Scientist: What is the target, and where does the binder sit?

Colleague: It is the regulator of nucleoside diphosphate kinase from Gammaproteobacteria, possibly just one domain of it. A helical minibinder covers a largely hydrophobic site made of strands, loops and short helices. All structures and effects on binding here are computer predictions rather than measurements.

Scientist: The target sequence is: MPPNIITMNSTVKFCLESSAEQFTLTLVYPKDMDSSSSKISILAPVGSALIGLSVGDVIEWPGPGAHVVRVRIDEIVYQPERSGEYHR

The starting binder, our first parent, is: SNSSEIYAALFEPPENPAEIFAKLALKNFKKMIKEDKRDIERARRYIRLMEEAAKELPEEVREAMERALEEMRRYLREIEEER

In silico complex, binder last:
């Protein structure tokens, strides 16, 4: 089984532990950001912490009012057109 | 409300993106090692991936990230030397 880690242009599903909300976003370089709600920049707090992580990992960020926001990686979803999912 | 604050904390560029980005990356790196002290390959992979990503970032962000990467390497070296 290939290593399942988050890299640039990976699509990731994650869950905010404090609110149980789920998000599915694609990690992109700043130059590839647009107004889409489906992309997250590596410069954003979530983006900066995603790279190199695996399913089940938990990340912490500073949140409002000195609270810590915790996120768990639920799934790494690949983009078929980009990743060569054809080979798989 | 709570969703708006969490969204701002997660998806919006911080006031000083270079400093915040580098600090979060370093904090996550340290937490990663703390949870699994023997996963040196994962720590090295993180550093390598961030080095590659930094080349695509604005200059001021790259400079801050370079400092964080140096600290990550030092931290990893200290752990290896500590046995």
């Amino acid at each position: 089984m290939p290593p399942n880690i988050i890299t640039m242009n990976s699509t990731v599903k994650f869950c905010l532990e404090s609110s149980a909300e789920q998000f599915t976003l694609t990690l992109v370089y700043p130059k590839d950001m647009d107004s889409s709600s489906s992309k997250i920049s590596i410069l954003a707090p979530v983006g900066s912490a995603l790279i190199g992580l695996s399913v089940g990992d938990v990340i912490e960020w500073p949140g409002p009012g000195a609270h810590v926001v915790r996120v768990r990686i639920d799934e790494i979803v690949y983009q078929p057109e980009r990743s060569g999912e054809y080979h798989r | 409300s709570n969703s708006s604050e969490i969204y701002a904390a997660l998806f919006e560029p911080p006031e000083n993106p270079a400093e915040i980005f580098a600090k979060l990356a370093l904090k996550n790196f340290k937490k990663m090692i703390k949870e699994d002290k023997r996963d040196i390959e994962r720590a090295r992979r993180y550093i390598r991936l961030m080095e590659e990503a930094a080349k695509e970032l604005p200059e001021e962000v790259r400079e801050a990230m370079e400092r964080a990467l140096e600290e990550m390497r030092r931290y990893l070296r200290e752990i290896e030397e500590e046995r």

What happens with the binder swaps Ser3Gln/Leu49Tyr?

Colleague: They are predicted to impair binding, and the design finds no reliable placement. Ser3 has no lasting target contact, while Leu49, in helix 3, rests on target Ile51. Tyrosine may be too bulky there, though the pair leaves the cause open.

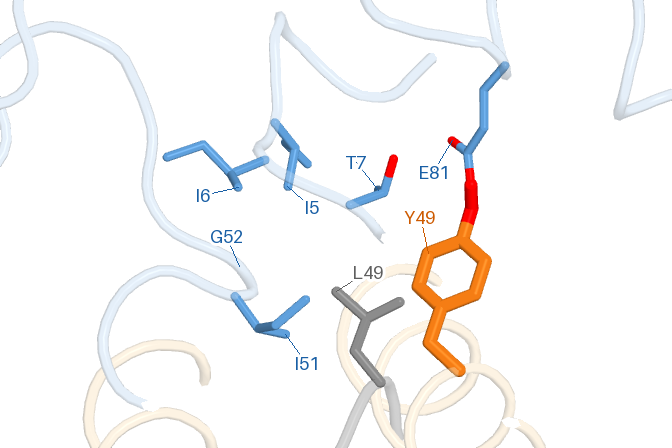
Leu49Tyr near target Ile5, Ile51 and Gly52, with the old side chain gray, the new one orange and target residues blue. Only one of the repeated predictions is pictured each time, with dashes for its possible hydrogen bonds; the text goes by what most predictions agree on, which may be fewer bonds.

Scientist: How about Leu24Ile/Lys31Arg, in helix 2?

Colleague: Binding is predicted to improve, and this becomes the parent. Leu24 lies against target Pro45, Trp61 and Pro62, whereas Ile24 meets Ser48 and Ala49. Arg31 holds no steady contact. Elsewhere, binder Asn28 gains a hydrogen bond to the target's Ala49 backbone, and binder Tyr7 reaches target Phe23. Isoleucine branches closer to the backbone and may seat the helix better, but both swaps arrive together.

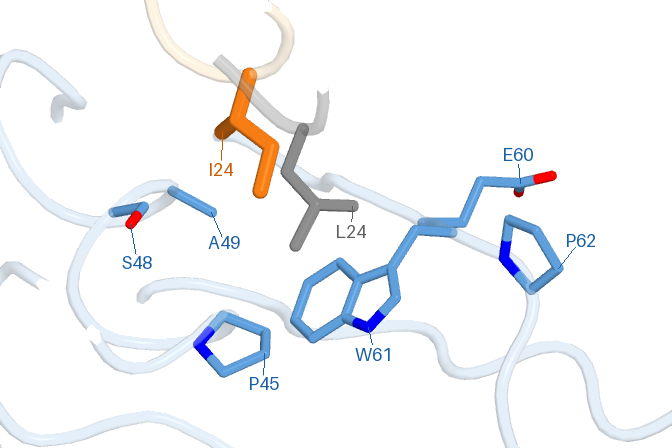
Leu24Ile among target Pro45, Ser48, Ala49 and Trp61.

Scientist: And Met32Ala/Leu57Val?

Colleague: That pair is predicted to impair binding greatly. Binder Met32 covers target Gly52, which alanine does not reach. Leu57, in the loop after helix 3, leans on target Pro30, while valine only grazes Ile42 and Leu43. Both swaps shorten a hydrophobic side chain, so lost packing at either could be responsible.

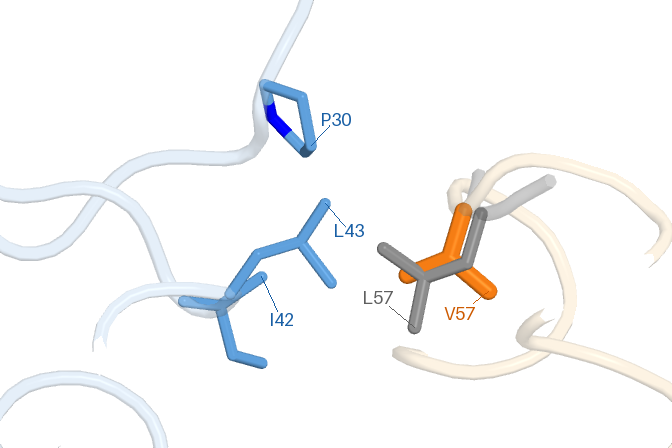
Leu57Val beside target Pro30, Ile42 and Leu43.

Scientist: What does Ala53Val do, in helix 3?

Colleague: It is predicted to improve binding, so Val53 is carried forward. Alanine hardly reaches target Tyr29 and Ile42, while valine settles against target Met8. Its added methyl groups probably fill spare hydrophobic space, outweighing the contacts lost by binder Leu10 and Arg45.

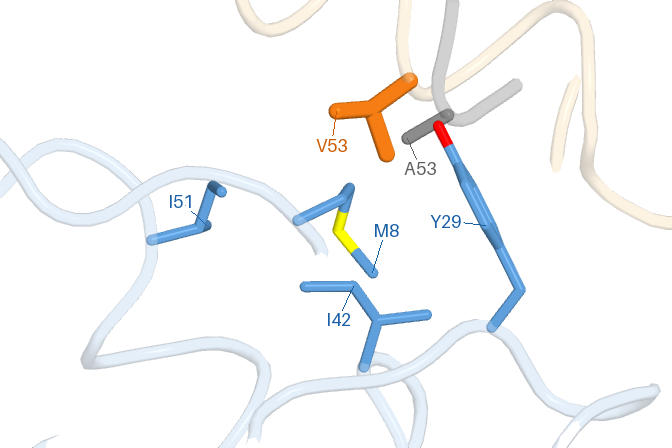
Ala53Val with target Met8, Tyr29, Ile42 and Ile51.

Scientist: What about Leu10Arg/Met50Phe?

Colleague: Binding is predicted to be severely impaired, with no dependable placement of the binder. Leu10, in helix 1, nestles against target Val46 and Trp61, and its backbone hydrogen-bonds to that of Val46. Met50, in helix 3, touches target Ile51. Burying arginine's charge could be costly, as could replacing flexible methionine with a rigid ring.

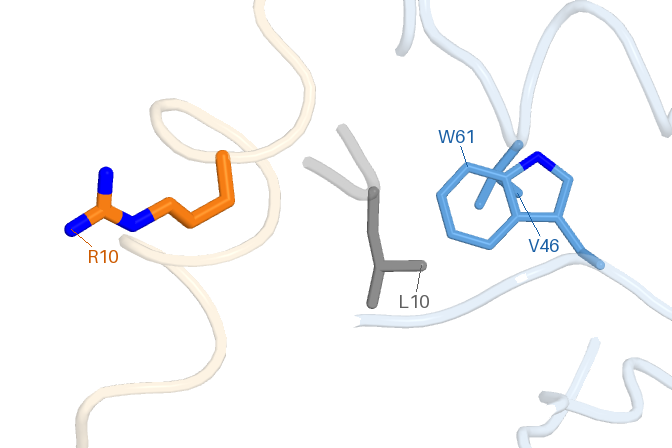
Leu10Arg near target Val46 and Trp61, with the variant laid onto the earlier design's pose.

Scientist: How does Ile6Thr/Tyr46Leu fare?

Colleague: It is predicted to impair binding substantially. In helix 1, Ile6 contacts target Pro64, and the smaller, polar threonine meets Val69 instead. In helix 3, Tyr46 lies over target Gly52, which leucine only brushes. Glycine leaves backbone exposed for a flat ring to cover, so losing the ring may matter, though Thr6 could contribute.

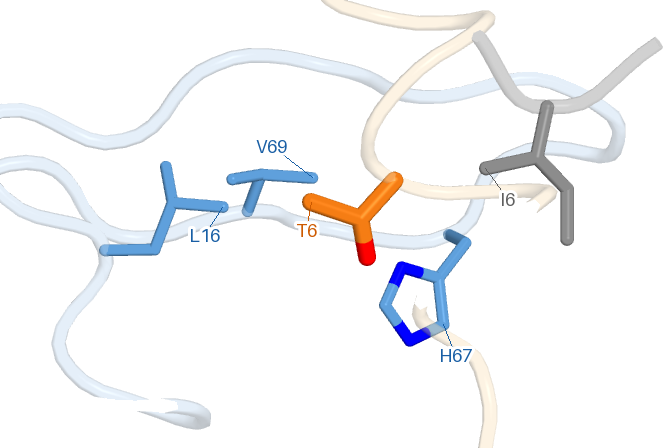
Ile6Thr near target Leu16, His67 and Val69, with the old binder laid onto the new pose.

Scientist: Does the charge reversal Glu52Arg change anything?

Colleague: Predicted binding stays about level, and the parent stands. Binder Glu52, in helix 3, skims target Tyr29, while arginine forms a salt bridge with target Glu81. Such a bridge may gain little when water can already satisfy both charges.

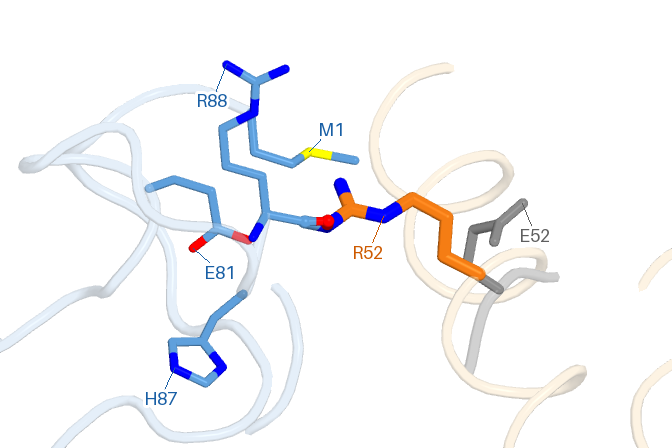
Glu52Arg with target Met1, Glu81, His87 and Arg88.

Scientist: What of Phe21Tyr, in helix 2?

Colleague: This swap alone is predicted to impair binding sharply. Phe21 sits against target Ile42 and Ser48, and tyrosine keeps only Ser48. Binder Pro17, Ile24 and Leu57 also lose contacts. The added hydroxyl probably fits poorly in this mostly hydrophobic spot and unsettles the surrounding packing.

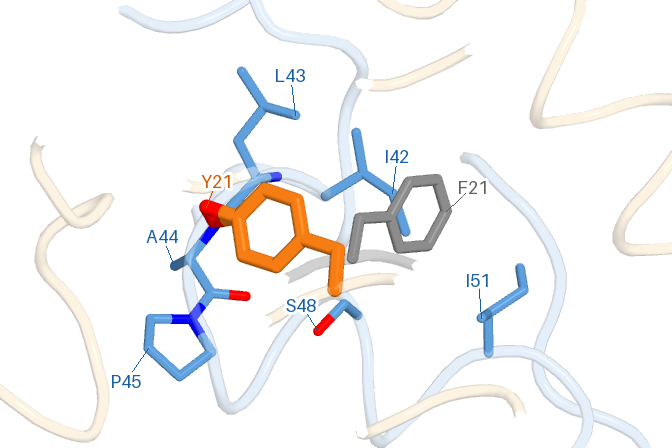
Phe21Tyr beside target Ile42, Leu43 and Ser48.

Scientist: And Phe11Ile/Lys27Tyr?

Colleague: Together they are predicted to impair binding. Phe11, in helix 1, fills a pocket of target Phe14, Phe23, Leu25 and Ile40, of which isoleucine reaches only Ile40. Binder position 27 just skirts target Glu60 either way. An underfilled pocket is the likelier cause, although neither swap is isolated.

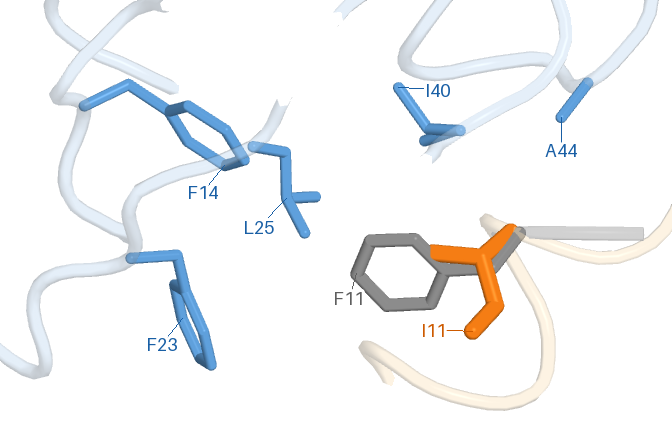
Phe11Ile among target Phe14, Phe23, Leu25 and Ile40.

Scientist: What happens with Glu12Gly/Phe21Tyr?

Colleague: The design is predicted to impair binding heavily. Binder position 12, in the first loop, scarcely meets target Pro45 before or after. Tyr21 keeps target Ile42 and Ser48 and adds Leu43, though binder Pro17 and Leu57 lose contacts. Touching more residues need not mean fitting better, since a hydroxyl shielded from water wants a partner.

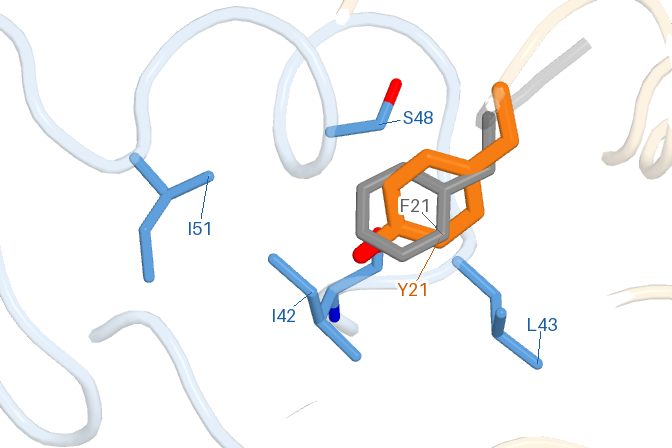
Phe21Tyr, from Glu12Gly/Phe21Tyr, with target Ile42, Leu43 and Ser48.

Scientist: And Pro13Phe/Phe21Tyr?

Colleague: Binding is predicted to be much impaired. In the binder's loop, Phe13 rests on target Leu43, which proline only grazes. Tyr21 trades target Ile42 for Leu43, and binder Tyr7 loses its hydrogen bond to target Glu21. Tyr21 is harmful by itself in the predictions, so this says little about Phe13.

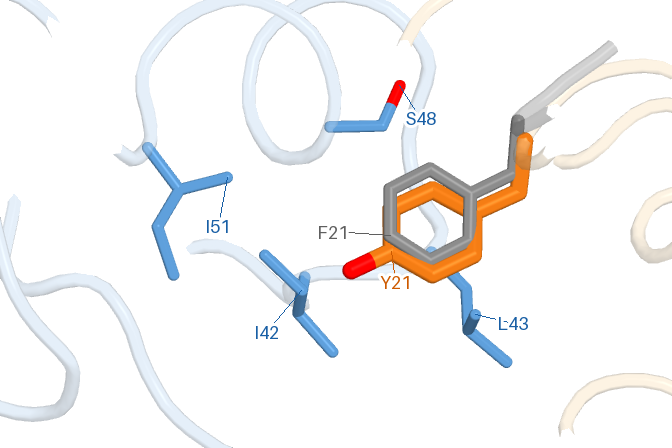
Phe21Tyr, from Pro13Phe/Phe21Tyr, near target Ile42, Leu43 and Ser48.

Scientist: What does Tyr46Asp do?

Colleague: It is predicted to impair binding by a wide margin. Aspartate hardly reaches target Gly52, which the tyrosine covers, and binder Tyr7, Pro14 and Ile24 lose contacts too. With neutral leucine also faring poorly, albeit in a pair, the missing ring seems a better common explanation than charge.

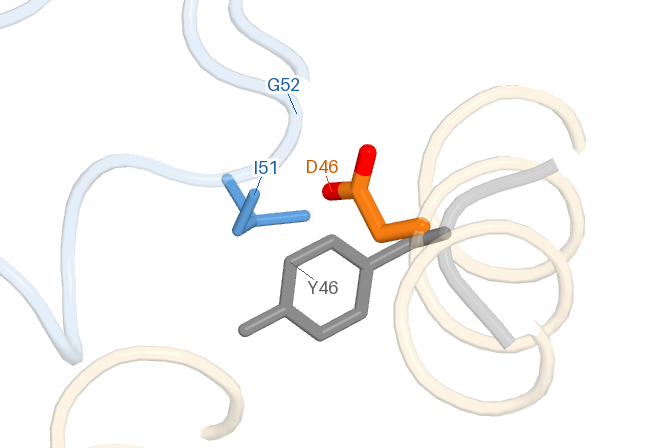
Tyr46Asp beside target Ile51 and Gly52.

Scientist: How about Arg45Asn/Glu56Asp, in helix 3?

Colleague: They leave predicted binding essentially unchanged, so we keep the parent. Arg45 only brushes target Pro3, and asparagine has no lasting contact. Asp56 touches target Tyr29 just as glutamate does. Neither position seems to need the longer side chain.

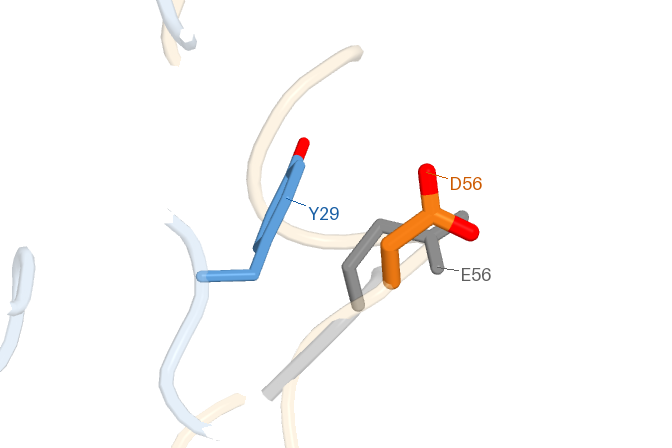
Glu56Asp next to target Tyr29.

Scientist: What if Arg31Lys restores the starting residue?

Colleague: Binding is predicted to be much the same, and Arg31 stays. Arginine skims target Leu53, Asp57 and Val58, while lysine hydrogen-bonds to the Val58 backbone. Since either serves, Ile24 probably accounts for the earlier gain from Leu24Ile/Lys31Arg.

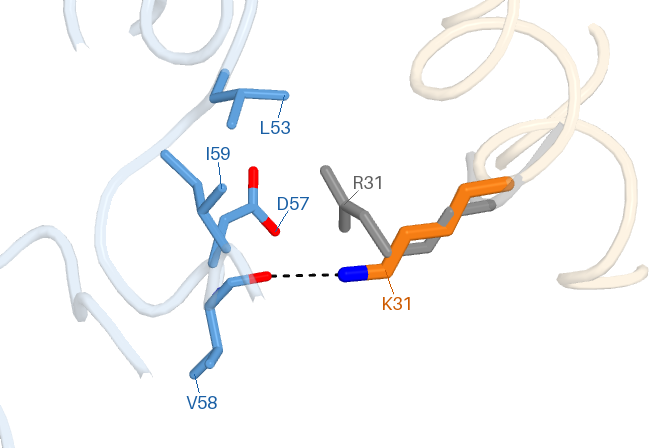
Arg31Lys near target Leu53, Asp57 and Val58.

Scientist: And Arg45Thr/Met50Tyr?

Colleague: These are predicted to impair binding markedly. Thr45 picks up target Pro2, and Tyr50 keeps target Ile51 while hydrogen-bonding to the Ser48 backbone. However, binder Leu49 loses Ile51, and binder Pro17 and Leu57 lose contacts as well. Position 45 tolerates asparagine, so crowding by the ring at 50 is plausible. That would also fit the Met50Phe design, though neither ring appears alone.

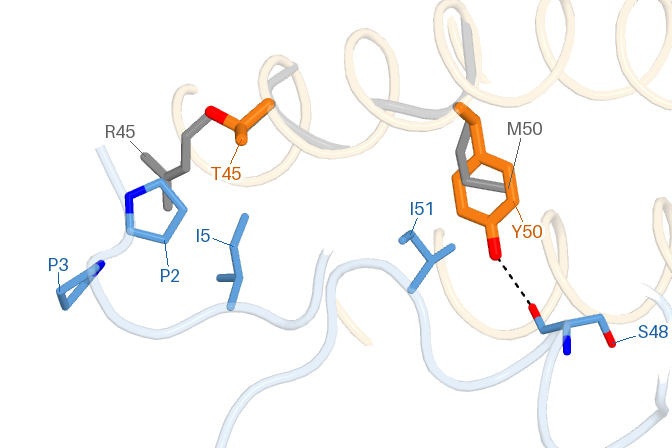
Arg45Thr/Met50Tyr with target Pro2, Pro3, Ser48 and Ile51.

Scientist: What about Ala9Arg, in helix 1?

Colleague: It makes no real difference to predicted binding and is not kept. Alanine lightly touches target Pro45 and Trp61, and arginine is similarly slight against Pro45, Pro62 and Gly63. Its charge can presumably stay in water.

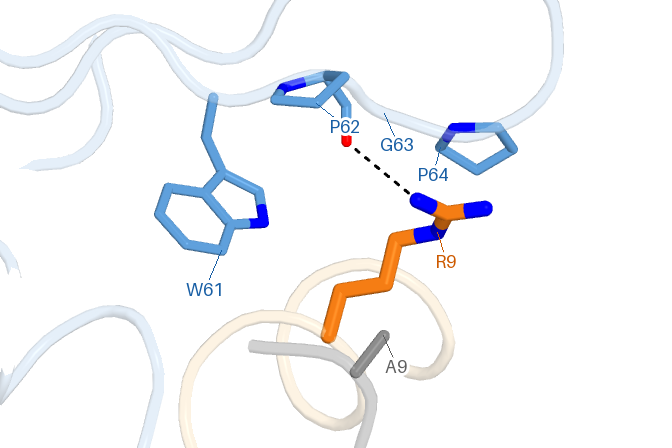
Ala9Arg near target Trp61, Pro62, Gly63 and Pro64.

Scientist: How does Ile6Phe/Pro17Ala fare?

Colleague: It is predicted to improve binding and becomes the parent. Phe6 keeps target Pro64 and extends to Val69, while Ala17, in helix 2, mostly gives up proline's contact with target Leu43. Binder Leu10, Phe11 and Pro13 gain target Val69, Leu16 and Ala44, respectively. The larger ring may tighten packing around helix 1, or alanine may let the neighboring loop adjust. The pair cannot separate these ideas.

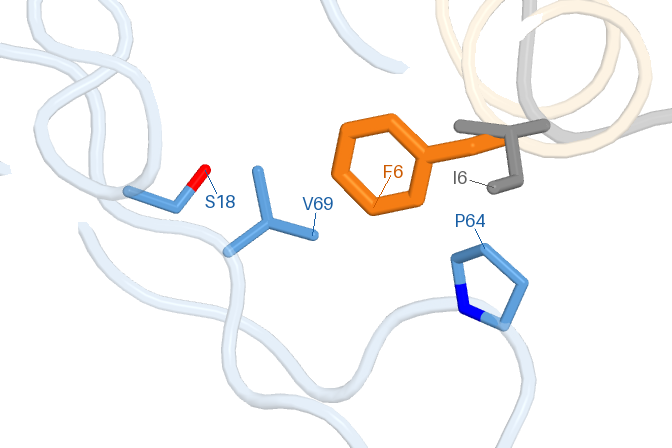
Ile6Phe with target Ser18, Pro64 and Val69.

Scientist: And Phe21Tyr/Glu52Arg on that parent?

Colleague: Binding is predicted to be impaired. Tyr21 adds target Leu43 to Ile42 and Ser48, and Arg52 again pairs with target Glu81, but binder Leu10, Ile20 and Lys27 lose contacts. Given the earlier single swaps, the hydroxyl is the probable cause.

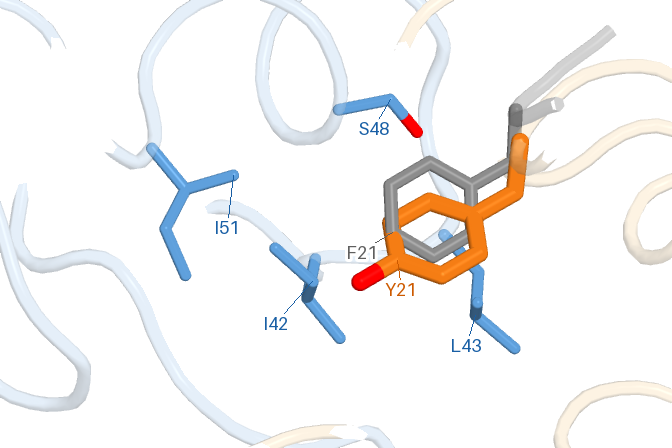
Phe21Tyr, from Phe21Tyr/Glu52Arg, beside target Ile42, Leu43 and Ser48.

Scientist: Which design is best overall?

Colleague: The one carrying Ile6Phe/Pro17Ala/Leu24Ile/Lys31Arg/Ala53Val. It is predicted to bind far better than the start, with a confidently modelled interface.

Its sequence is: SNSSEFYAALFEPPENAAEIFAKIALKNFKRMIKEDKRDIERARRYIRLMEEVAKELPEEVREAMERALEEMRRYLREIEEER

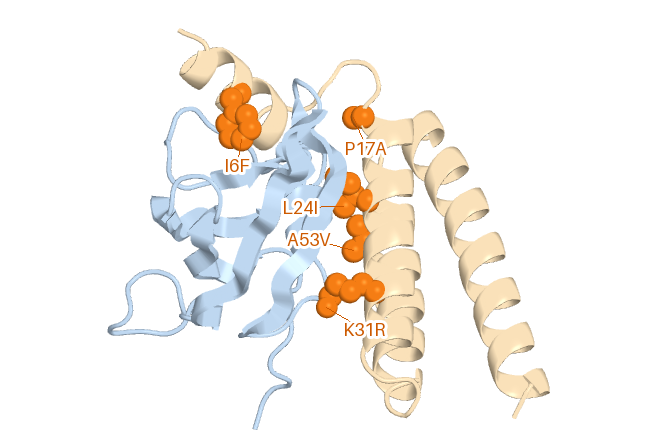
The final complex, with the target pale blue, the binder pale orange and side chains that differ from the start as orange spheres.

Scientist: So what does this target want from a binder?

Colleague: The predictions favor closely fitted hydrophobic side chains. Single swaps give the firmest support to binder Phe21 against target Ile42 and Ser48, Tyr46 over target Gly52, and Val53 against target Met8.

Paired swaps suggest keeping binder Phe11 in the pocket around target Phe14 and Phe23, Leu10 on target Val46, and Phe6 over target Pro64 and Val69. They also point to binder Ile24 by target Ser48 and Ala49, and to the nonaromatic Leu49 and Met50 on target Ile51. Binder Asn28 and Tyr7 add hydrogen bonds to the target's Ala49 backbone and Glu21.

Binder positions 9, 31, 45, 52 and 56 tolerate certain polar or charged alternatives, but an added salt bridge or hydrogen bond there brings no clear predicted gain. The predictions disfavor a hydroxyl on the ring at 21 and loss of the ring at 46. More tentatively, they warn against charge at 10, rings at 49 or 50, and smaller side chains at 11, 32 or 57.